Designing a nanobody against a Vibrio excisionase

The target was a DUF1233 family excisionase from Vibrio: MGATTVSIDPANMKWVGEDIVLAMFGWTDTALNNYRNRVWMQGKHYRRIGTSGEASLKKAKIVYNIPEINKWIDSYPQH

The starting nanobody, numbered sequentially like the target, was: QVQLQESGGGLVQPGGSLRLSCAASGRTFSIVSMSWFRQAPGKEREFVAVASRIGGRTFYADSVQGRFTVSRDDAKNTVYLQMNSLKPEDTAVYYCAITERTLSGPLRFYWGQGTQVTVSS

Modelled complex:
């Protein structure tokens, strides 16, 4: 009963939208975009979700894997 | 070093209300956000709500929008989840979580141990 921090099984975690990620981690749109475009791996830290052809892909929703982002944060190099 | 303790779960009839609390104790630095997740038997753990310290913003999963309200008491490092108009599909173990910025700069994400909410006639 005394555990204060626990590891959560990522296989049982639903993916969340950008607004939730920004709220959870206190990041700016620009910072999140930089992490996604320059650091994170599609399929691991984020995925693109679309339901129609190419014309609608520019509006495709991006969803994020909170457990994988948390692992990345834990491993982030210090100054 | 952060300890999370959820409370307020229980058995309630459809249409009823419950208020969950989660207090963060121990050595805390700068809490960025406090949030709620839930996991029903046989399902993936899903996001429910977040209260961000930055901008004072709240966000909700579509399935609970308009029925649940998240709030926080920063003086007590406590987050609340007011759950109204409860439905059987809200039955789950509810977990609180916090995102904390440490003095050295990195973020930490902590889960609580969970509290059971059962909505049944």
């Amino acid at each position: 009963m005394g555990a204060t921090t626990v590891s959560i099984d990522p296989a049982n975690m639903k993916w969340v939208g950008e607004d939730i990620v920004l709220a959870m981690f206190g990041w700016t749109d620009t910072a999140l975009n930089n992490y996604r475009n320059r650091v994170w791996m599609q399929g691991k830290h984020y995925r693109r979700i679309g339901t129609s052809g190419e014309a609608s892909l520019k509006k495709a929703k991006i969803v994020y894997n909170i457990p994988e982002i948390n692992k990345w944060i834990d491993s982030y190099p210090q100054h | 070093q952060v300890q999370l303790q959820e409370s307020g779960g229980g058995l309630v009839q459809p249409g009823g209300s419950l208020r969950l609390s989660c207090a963060a104790s121990g050595r805390t630095f700068s809490i960025v956000s406090m949030s709620w997740f839930r996991q029903a038997p046989g399902k993936e753990r899903e996001f429910v709500a977040v209260a961000s310290r930055i901008g004072g913003r709240t966000f909700y999963a579509d399935s609970v929008q308009g029925r649940f309200t998240v709030s926080r008491d920063d003086a007590k490092n406590t987050v609340y989840l007011q759950m109204n108009s409860l439905k059987p599909e809200d039955t789950a173990v509810y977990y609180c979580a916090i995102t904390e910025r440490t003095l050295s700069g990195p973020l930490r994400f902590y889960w609580g141990q969970g509290t059971q909410v059962t909505v049944s006639s």

All structures and binding outcomes described here were predicted by computer, and none was measured.

The first mutant, V32L+L107M, lengthened the nanobody's Val32 in CDR1 and made its Leu107 in CDR3 more flexible. The starting design had no reliable placement on the target, so neither residue had known partners. The mutant was predicted to bind less tightly than the start. It had no reliable placement either, leaving no contacts to explain the drop.

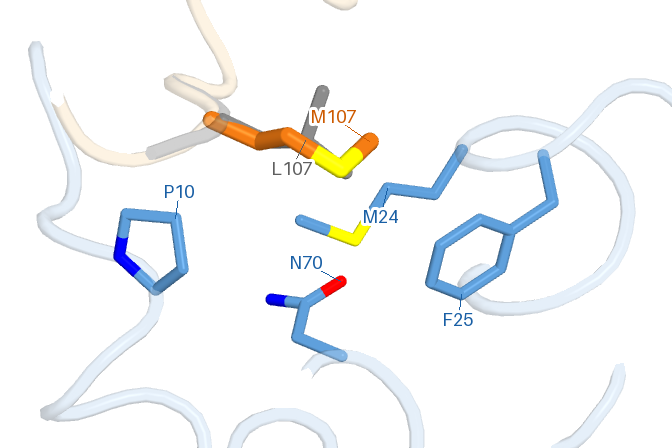
L107M near target Pro10, Met24, Phe25 and Asn70, with the old side chain gray, the new one orange and target residues blue. Only one of the repeated predictions is pictured each time, with dashes for its possible hydrogen bonds; only those that persist from model to model count as bonds in the text.

T99L+P106I put branched hydrocarbon side chains at two CDR3 positions, again without known partners. The pair was predicted to be detrimental to binding relative to the start. Removing a hydroxyl and a rigid proline yielded no definite complex, so the cause remained unclear.

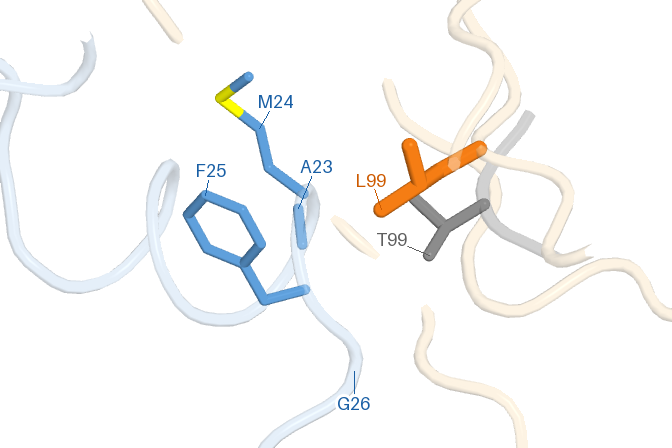
T99L near target Ala23, Met24, Phe25 and Gly26.

R101I+F109S removed a positive charge and an aromatic ring from CDR3, neither with established contacts. Predicted binding moved downward from the start. The position on the target stayed uncertain, and neither swap could be singled out.

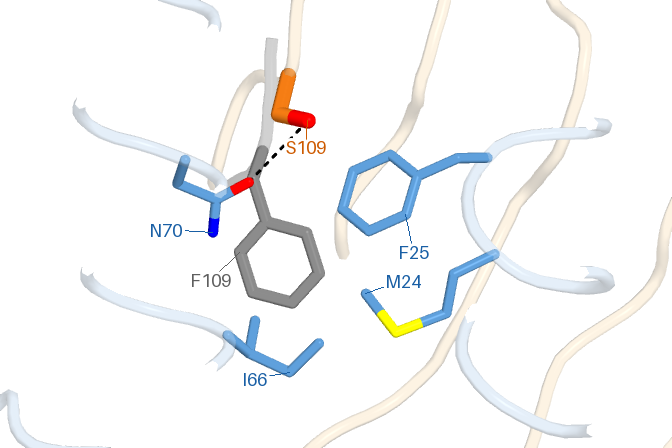
F109S near target Met24, Phe25, Ile66 and Asn70.

S33K+F109L placed a long, charged side chain in CDR1 and an aliphatic one in CDR3, where no partners were yet known. The mutant was expected to bind less tightly than the start. It gave no trustworthy contacts from which to infer a reason.

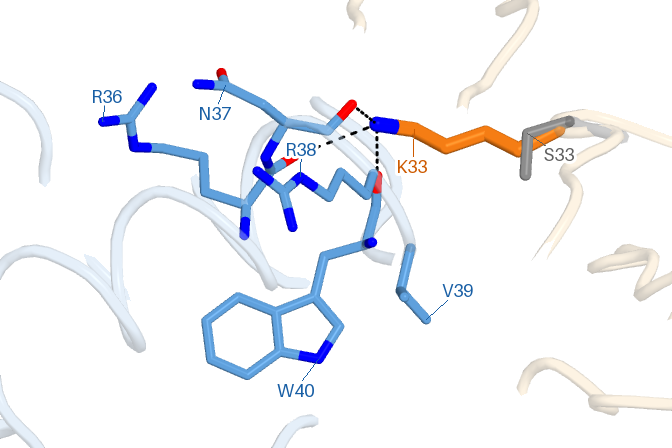
S33K near target residues Arg36 to Trp40.

V32S+R101L made a CDR1 position polar and a CDR3 position hydrophobic, with the old contacts likewise unknown. These swaps were predicted to harm binding. The complex remained ill-defined and offered no explanation, and the starting sequence stayed the best design so far.

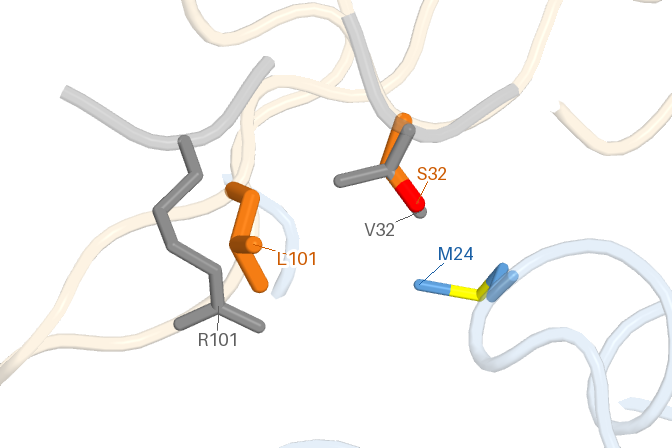
V32S+R101L near target Met24.

V32L+F109M paired leucine in CDR1 with methionine in place of the CDR3 phenylalanine, both at positions without established partners. Predicted binding rose sharply over the start, and a defined complex appeared. The nanobody's Met109 lay against target Met24 and Ile66, while its Leu32 grazed target Met24 and Phe25. A flexible, nonpolar methionine plausibly suited these hydrophobic helical residues. V32L had not sufficed alongside L107M, but neither swap was tested alone, so the credit was shared. Both were carried forward in the new best design so far.

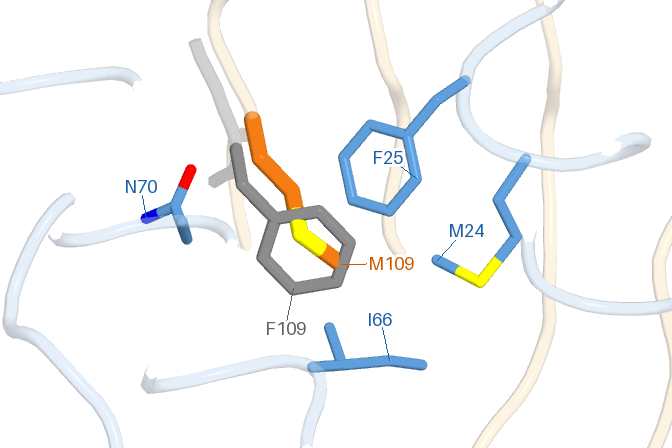
F109M near target Met24, Phe25, Ile66 and Asn70.

S35K+P106T changed CDR1 Ser35, which lightly touched target Met24, and CDR3 Pro106, which had no consistent partner. The mutant was predicted to bind far less tightly than the best design so far. Its placement became uncertain. Lysine may have been too long and too charged for the space beside Met24, although losing proline could also have loosened CDR3.

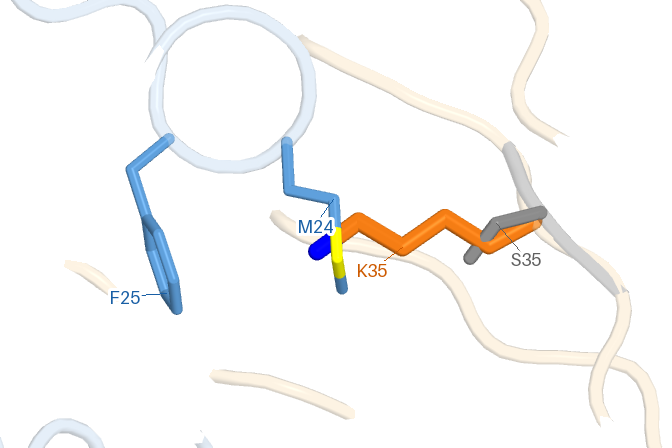
S35K near target Met24 and Phe25.

S35A+F59Y removed the hydroxyl from Ser35, beside target Met24, and added one to CDR2 Phe59, which rested on target Asp19 and Ala23. The pair was predicted to be roughly neutral for binding and was not kept. Ala35 and Tyr59 retained the same partners, suggesting that a small side chain and an aromatic ring, respectively, were enough. Elsewhere, the nanobody's Gln3, Leu4 and Trp111 lost contacts with target Gly2, Ala3 and Thr4, at no evident net cost.

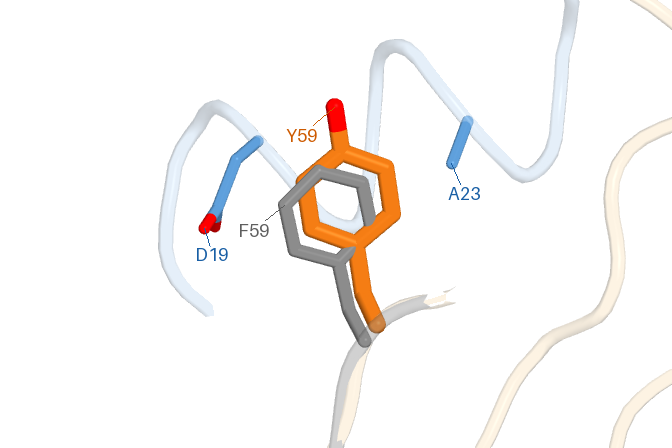
F59Y near target Asp19 and Ala23.

S33G+F59Y combined the same tyrosine swap with removal of the side chain of Ser33, a residue that touched target Met24 and hydrogen-bonded to its backbone. Predicted binding showed essentially no change, and the best design so far stood. Gly33 bonded to Met24 through its own backbone, which may explain why the serine was dispensable, and Tyr59 still met target Asp19 and Ala23. The nanobody's Leu32 settled against target Phe25, while its Phe37 lost target Ile66, its Thr99 stopped packing against target Met24, and its Ser52 lost a hydrogen bond to target Ala23.

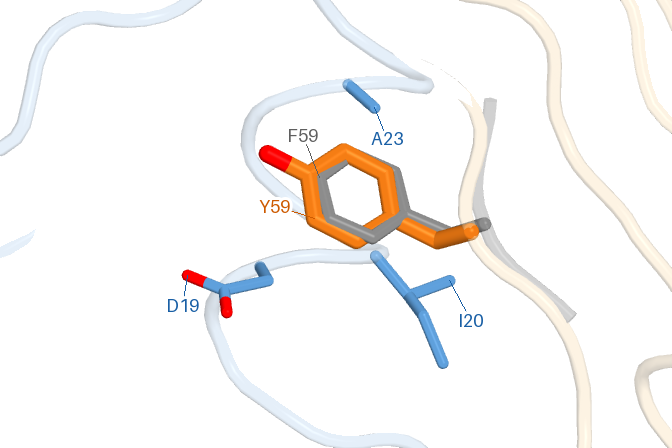
F59Y near target Asp19, Ile20 and Ala23.

S33F+S52I put large hydrophobic residues in place of two serines. Ser33 in CDR1 had touched target Met24 and Ser52 in CDR2 target Ala23, each hydrogen-bonding to its partner's backbone. The mutant was predicted to bind much less tightly than the best design so far. No dependable complex remained. Since glycine had been tolerated at position 33, crowding against the target helix seemed a likelier cause than missing hydroxyls alone.

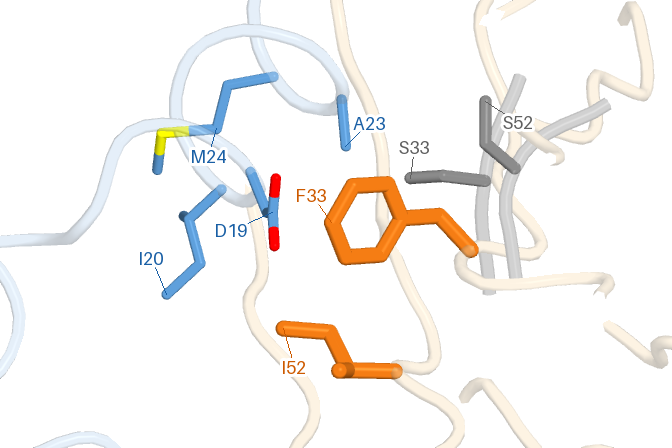
S33F+S52I near target Asp19, Ile20, Ala23 and Met24.

S52N+F59R altered two CDR2 residues, the serine bonded to target Ala23 and the ring lying on target Asp19 and Ala23. The pair was predicted to be strongly detrimental to binding. Asparagine can donate hydrogen bonds and arginine can pair with aspartate, yet no clear placement emerged. Asn52 may have been too large, or Arg59 a poor substitute for a flat ring.

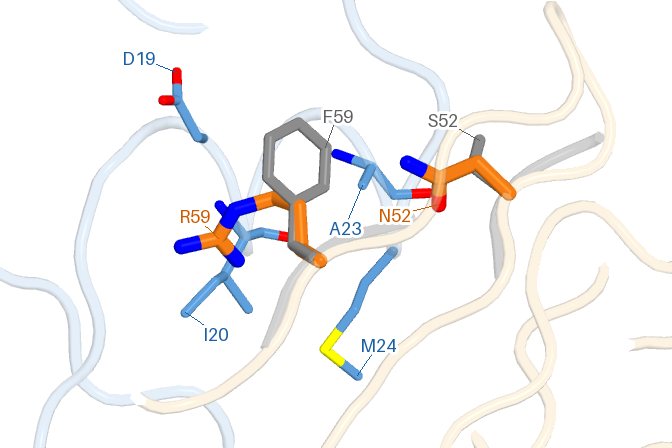
S52N+F59R near target Asp19, Ile20, Ala23 and Met24.

S33L+T99L replaced two residues that hydrogen-bonded to the backbone of target Met24 and lay against that residue. Thr99, in CDR3, also touched target Phe25. Predicted binding fell steeply from the best design so far, and the complex lost definition. Leucine matched the nonpolar character of these target side chains, but probably needed more room than one or both positions offered.

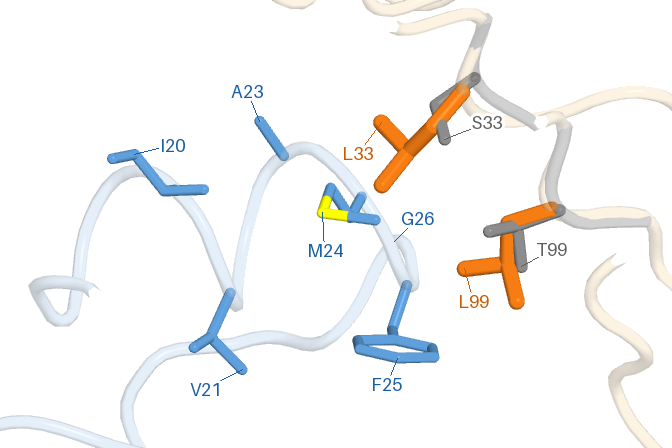
S33L+T99L near target Ala23, Met24, Phe25 and Gly26.

S52V+I54A changed Ser52, bonded to target Ala23, and trimmed CDR2 Ile54, which covered target Gly26. The mutant was expected to bind far less tightly than the best design so far. It could not be placed reliably. Valine's branch may have crowded Ala23, while alanine may have been too short to reach the flat surface left by a glycine.

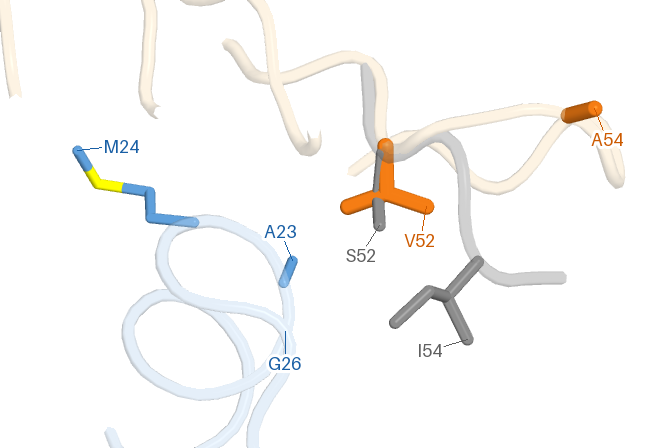
S52V+I54A near target Ala23, Met24 and Gly26.

S33L+L107V enlarged Ser33, next to target Met24, and shortened CDR3 Leu107, which nestled against target Phe25, Trp27 and Ile73. The swaps were predicted to damage binding severely. The contacts could no longer be assigned. Valine might have underfilled that hydrophobic patch, but S33L had already accompanied a large loss, so the result said little about position 107 itself.

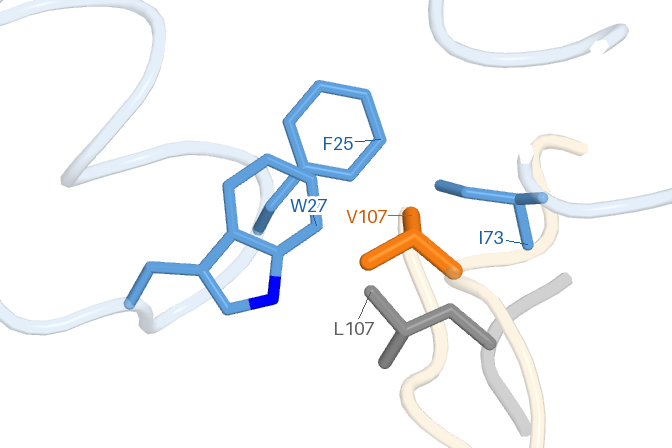
L107V near target Phe25, Trp27 and Ile73.

S33P+T99V again altered the two residues bonded to the backbone of target Met24, this time with little added bulk. The predicted direction of binding was sharply downward, and no settled complex formed. Proline lacks a backbone NH and restricts the chain's shape, so it could have disturbed CDR1 at this close approach. The hydroxyl of Thr99 was also gone, and this mutant could not separate the two effects.

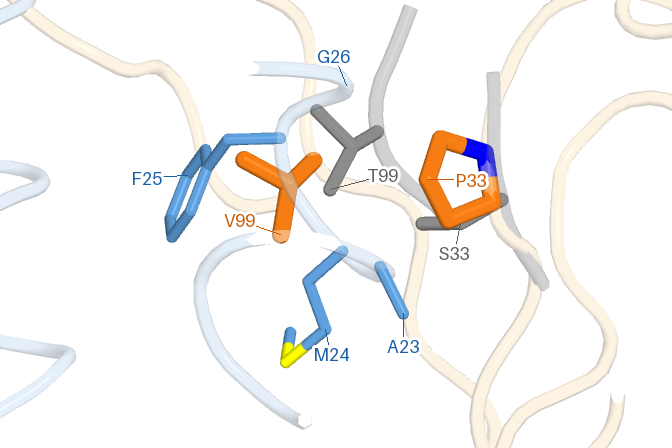
S33P+T99V near target Ala23, Met24, Phe25 and Gly26.

T99V+E100D changed adjacent CDR3 residues. Thr99 had touched target Met24 and Phe25 and bonded to the Met24 backbone, while Glu100 had no lasting partner. The mutant was predicted to bind more tightly and became the best design so far, with both swaps carried forward.

Val99 kept both neighbors without the hydrogen bond, and Asp100 still made no regular contact. Elsewhere, the nanobody's Gln3 left target Gly2. Valine has nearly the shape of threonine with a methyl in place of the hydroxyl, so it plausibly suited the nonpolar surface without the bulk of leucine. An indirect effect of Asp100 on the loop could not be excluded. The result also made proline the likelier culprit in S33P+T99V.

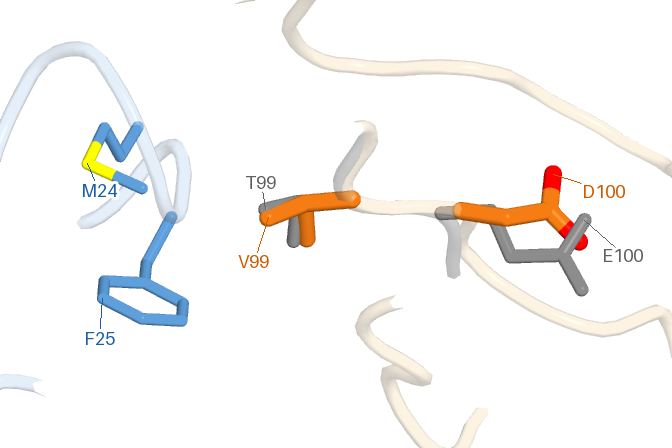
T99V+E100D near target Met24 and Phe25.

L32F+S33N enlarged two CDR1 residues, Leu32, which skimmed target Met24 and Phe25, and Ser33, bonded to the Met24 backbone. The pair was predicted to be highly detrimental relative to the best design so far. The placement became unreliable. Even a polar residue may have been too big at position 33, though the new ring at position 32 could also have interfered.

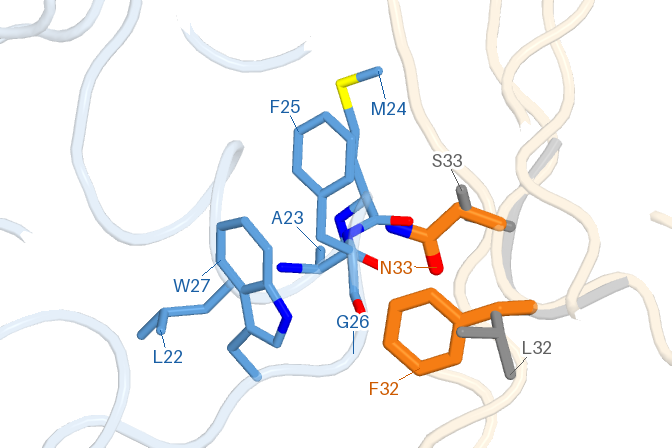
L32F+S33N near target Ala23, Met24, Phe25 and Gly26.

L32M+P106L changed Leu32, in light contact with target Met24 and Phe25, and Pro106, which had no stable partner. Predicted binding dropped far below that of the best design so far. The nanobody shifted on the target, with Met32 brushing target Ala23 and Met24, Leu106 still lacking a partner, and framework Phe37 losing target Ile66. Every mutant that replaced Pro106 had fared worse, hinting that it shaped CDR3, although each carried a second swap.

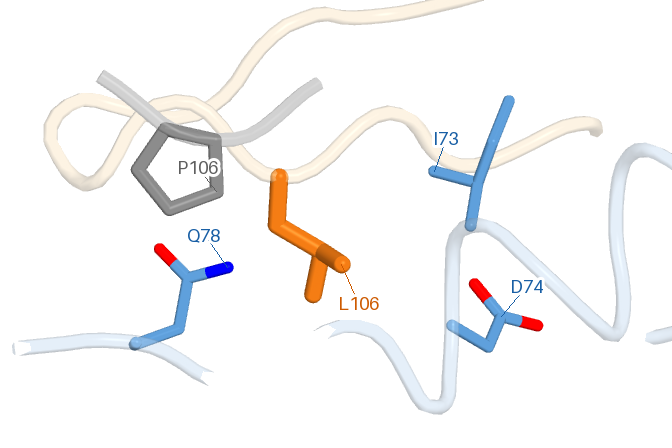
P106L near target Ile73, Asp74 and Gln78.

The best design overall was V32L+T99V+E100D+F109M. It was predicted to bind far better than the start, with moderate confidence in the modelled interface.

Its sequence was: QVQLQESGGGLVQPGGSLRLSCAASGRTFSILSMSWFRQAPGKEREFVAVASRIGGRTFYADSVQGRFTVSRDDAKNTVYLQMNSLKPEDTAVYYCAIVDRTLSGPLRMYWGQGTQVTVSS

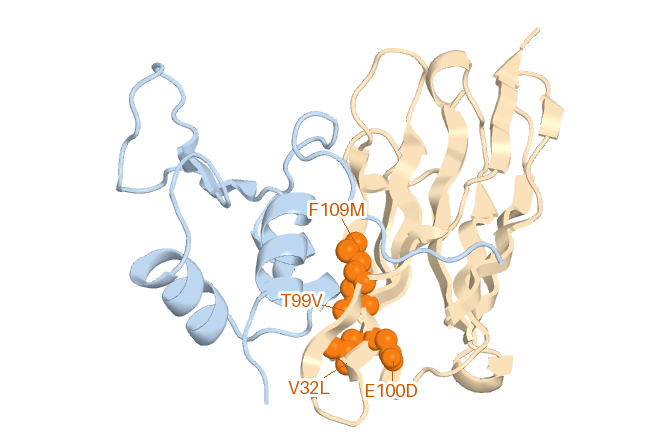
The final complex, with the target pale blue, the nanobody pale orange and the side chains that differ from the start as orange spheres.

Taken together, the predictions favored well-fitted nonpolar side chains over the target's hydrophobic helical surface. In the final CDR3, Val99 met target Met24 and Phe25, Leu107 met target Phe25, Trp27 and Ile73, and Met109 met target Ile66 and Asn70. Leu32 and Asp100 arrived with the gains but had no firm contacts in that complex. Close to the target backbone at Met24 and Ala23, small residues were preferred, namely serine or glycine at nanobody position 33, serine or alanine at 35, and serine at 52. Phenylalanine or tyrosine served at position 59, over target Asp19 and Ala23, while Val50 touched target Ala23 and Ile54 covered target Gly26.

The framework also carried much of the modelled interface, although no swap tested it. Its Phe37, Phe47 and Trp111 together covered target Ile8, Met13, Ile20, Met24 and Ile66. Its Arg45 made backbone hydrogen bonds with target Asn12 and Lys14, and its Glu46 formed a salt bridge with that lysine.

The predictions argued against anything larger than serine at positions 33 and 52, lysine at 35, arginine at 59, leucine at 99, shortening Ile54 or Leu107, and replacing Pro106. Because all swaps came in pairs, these warnings were inferences, best supported at positions 33 and 52. Overall, they favored small residues where the target backbone came close, and hydrophobic ones sized to fit the surface around target Met24, Phe25 and Ile66.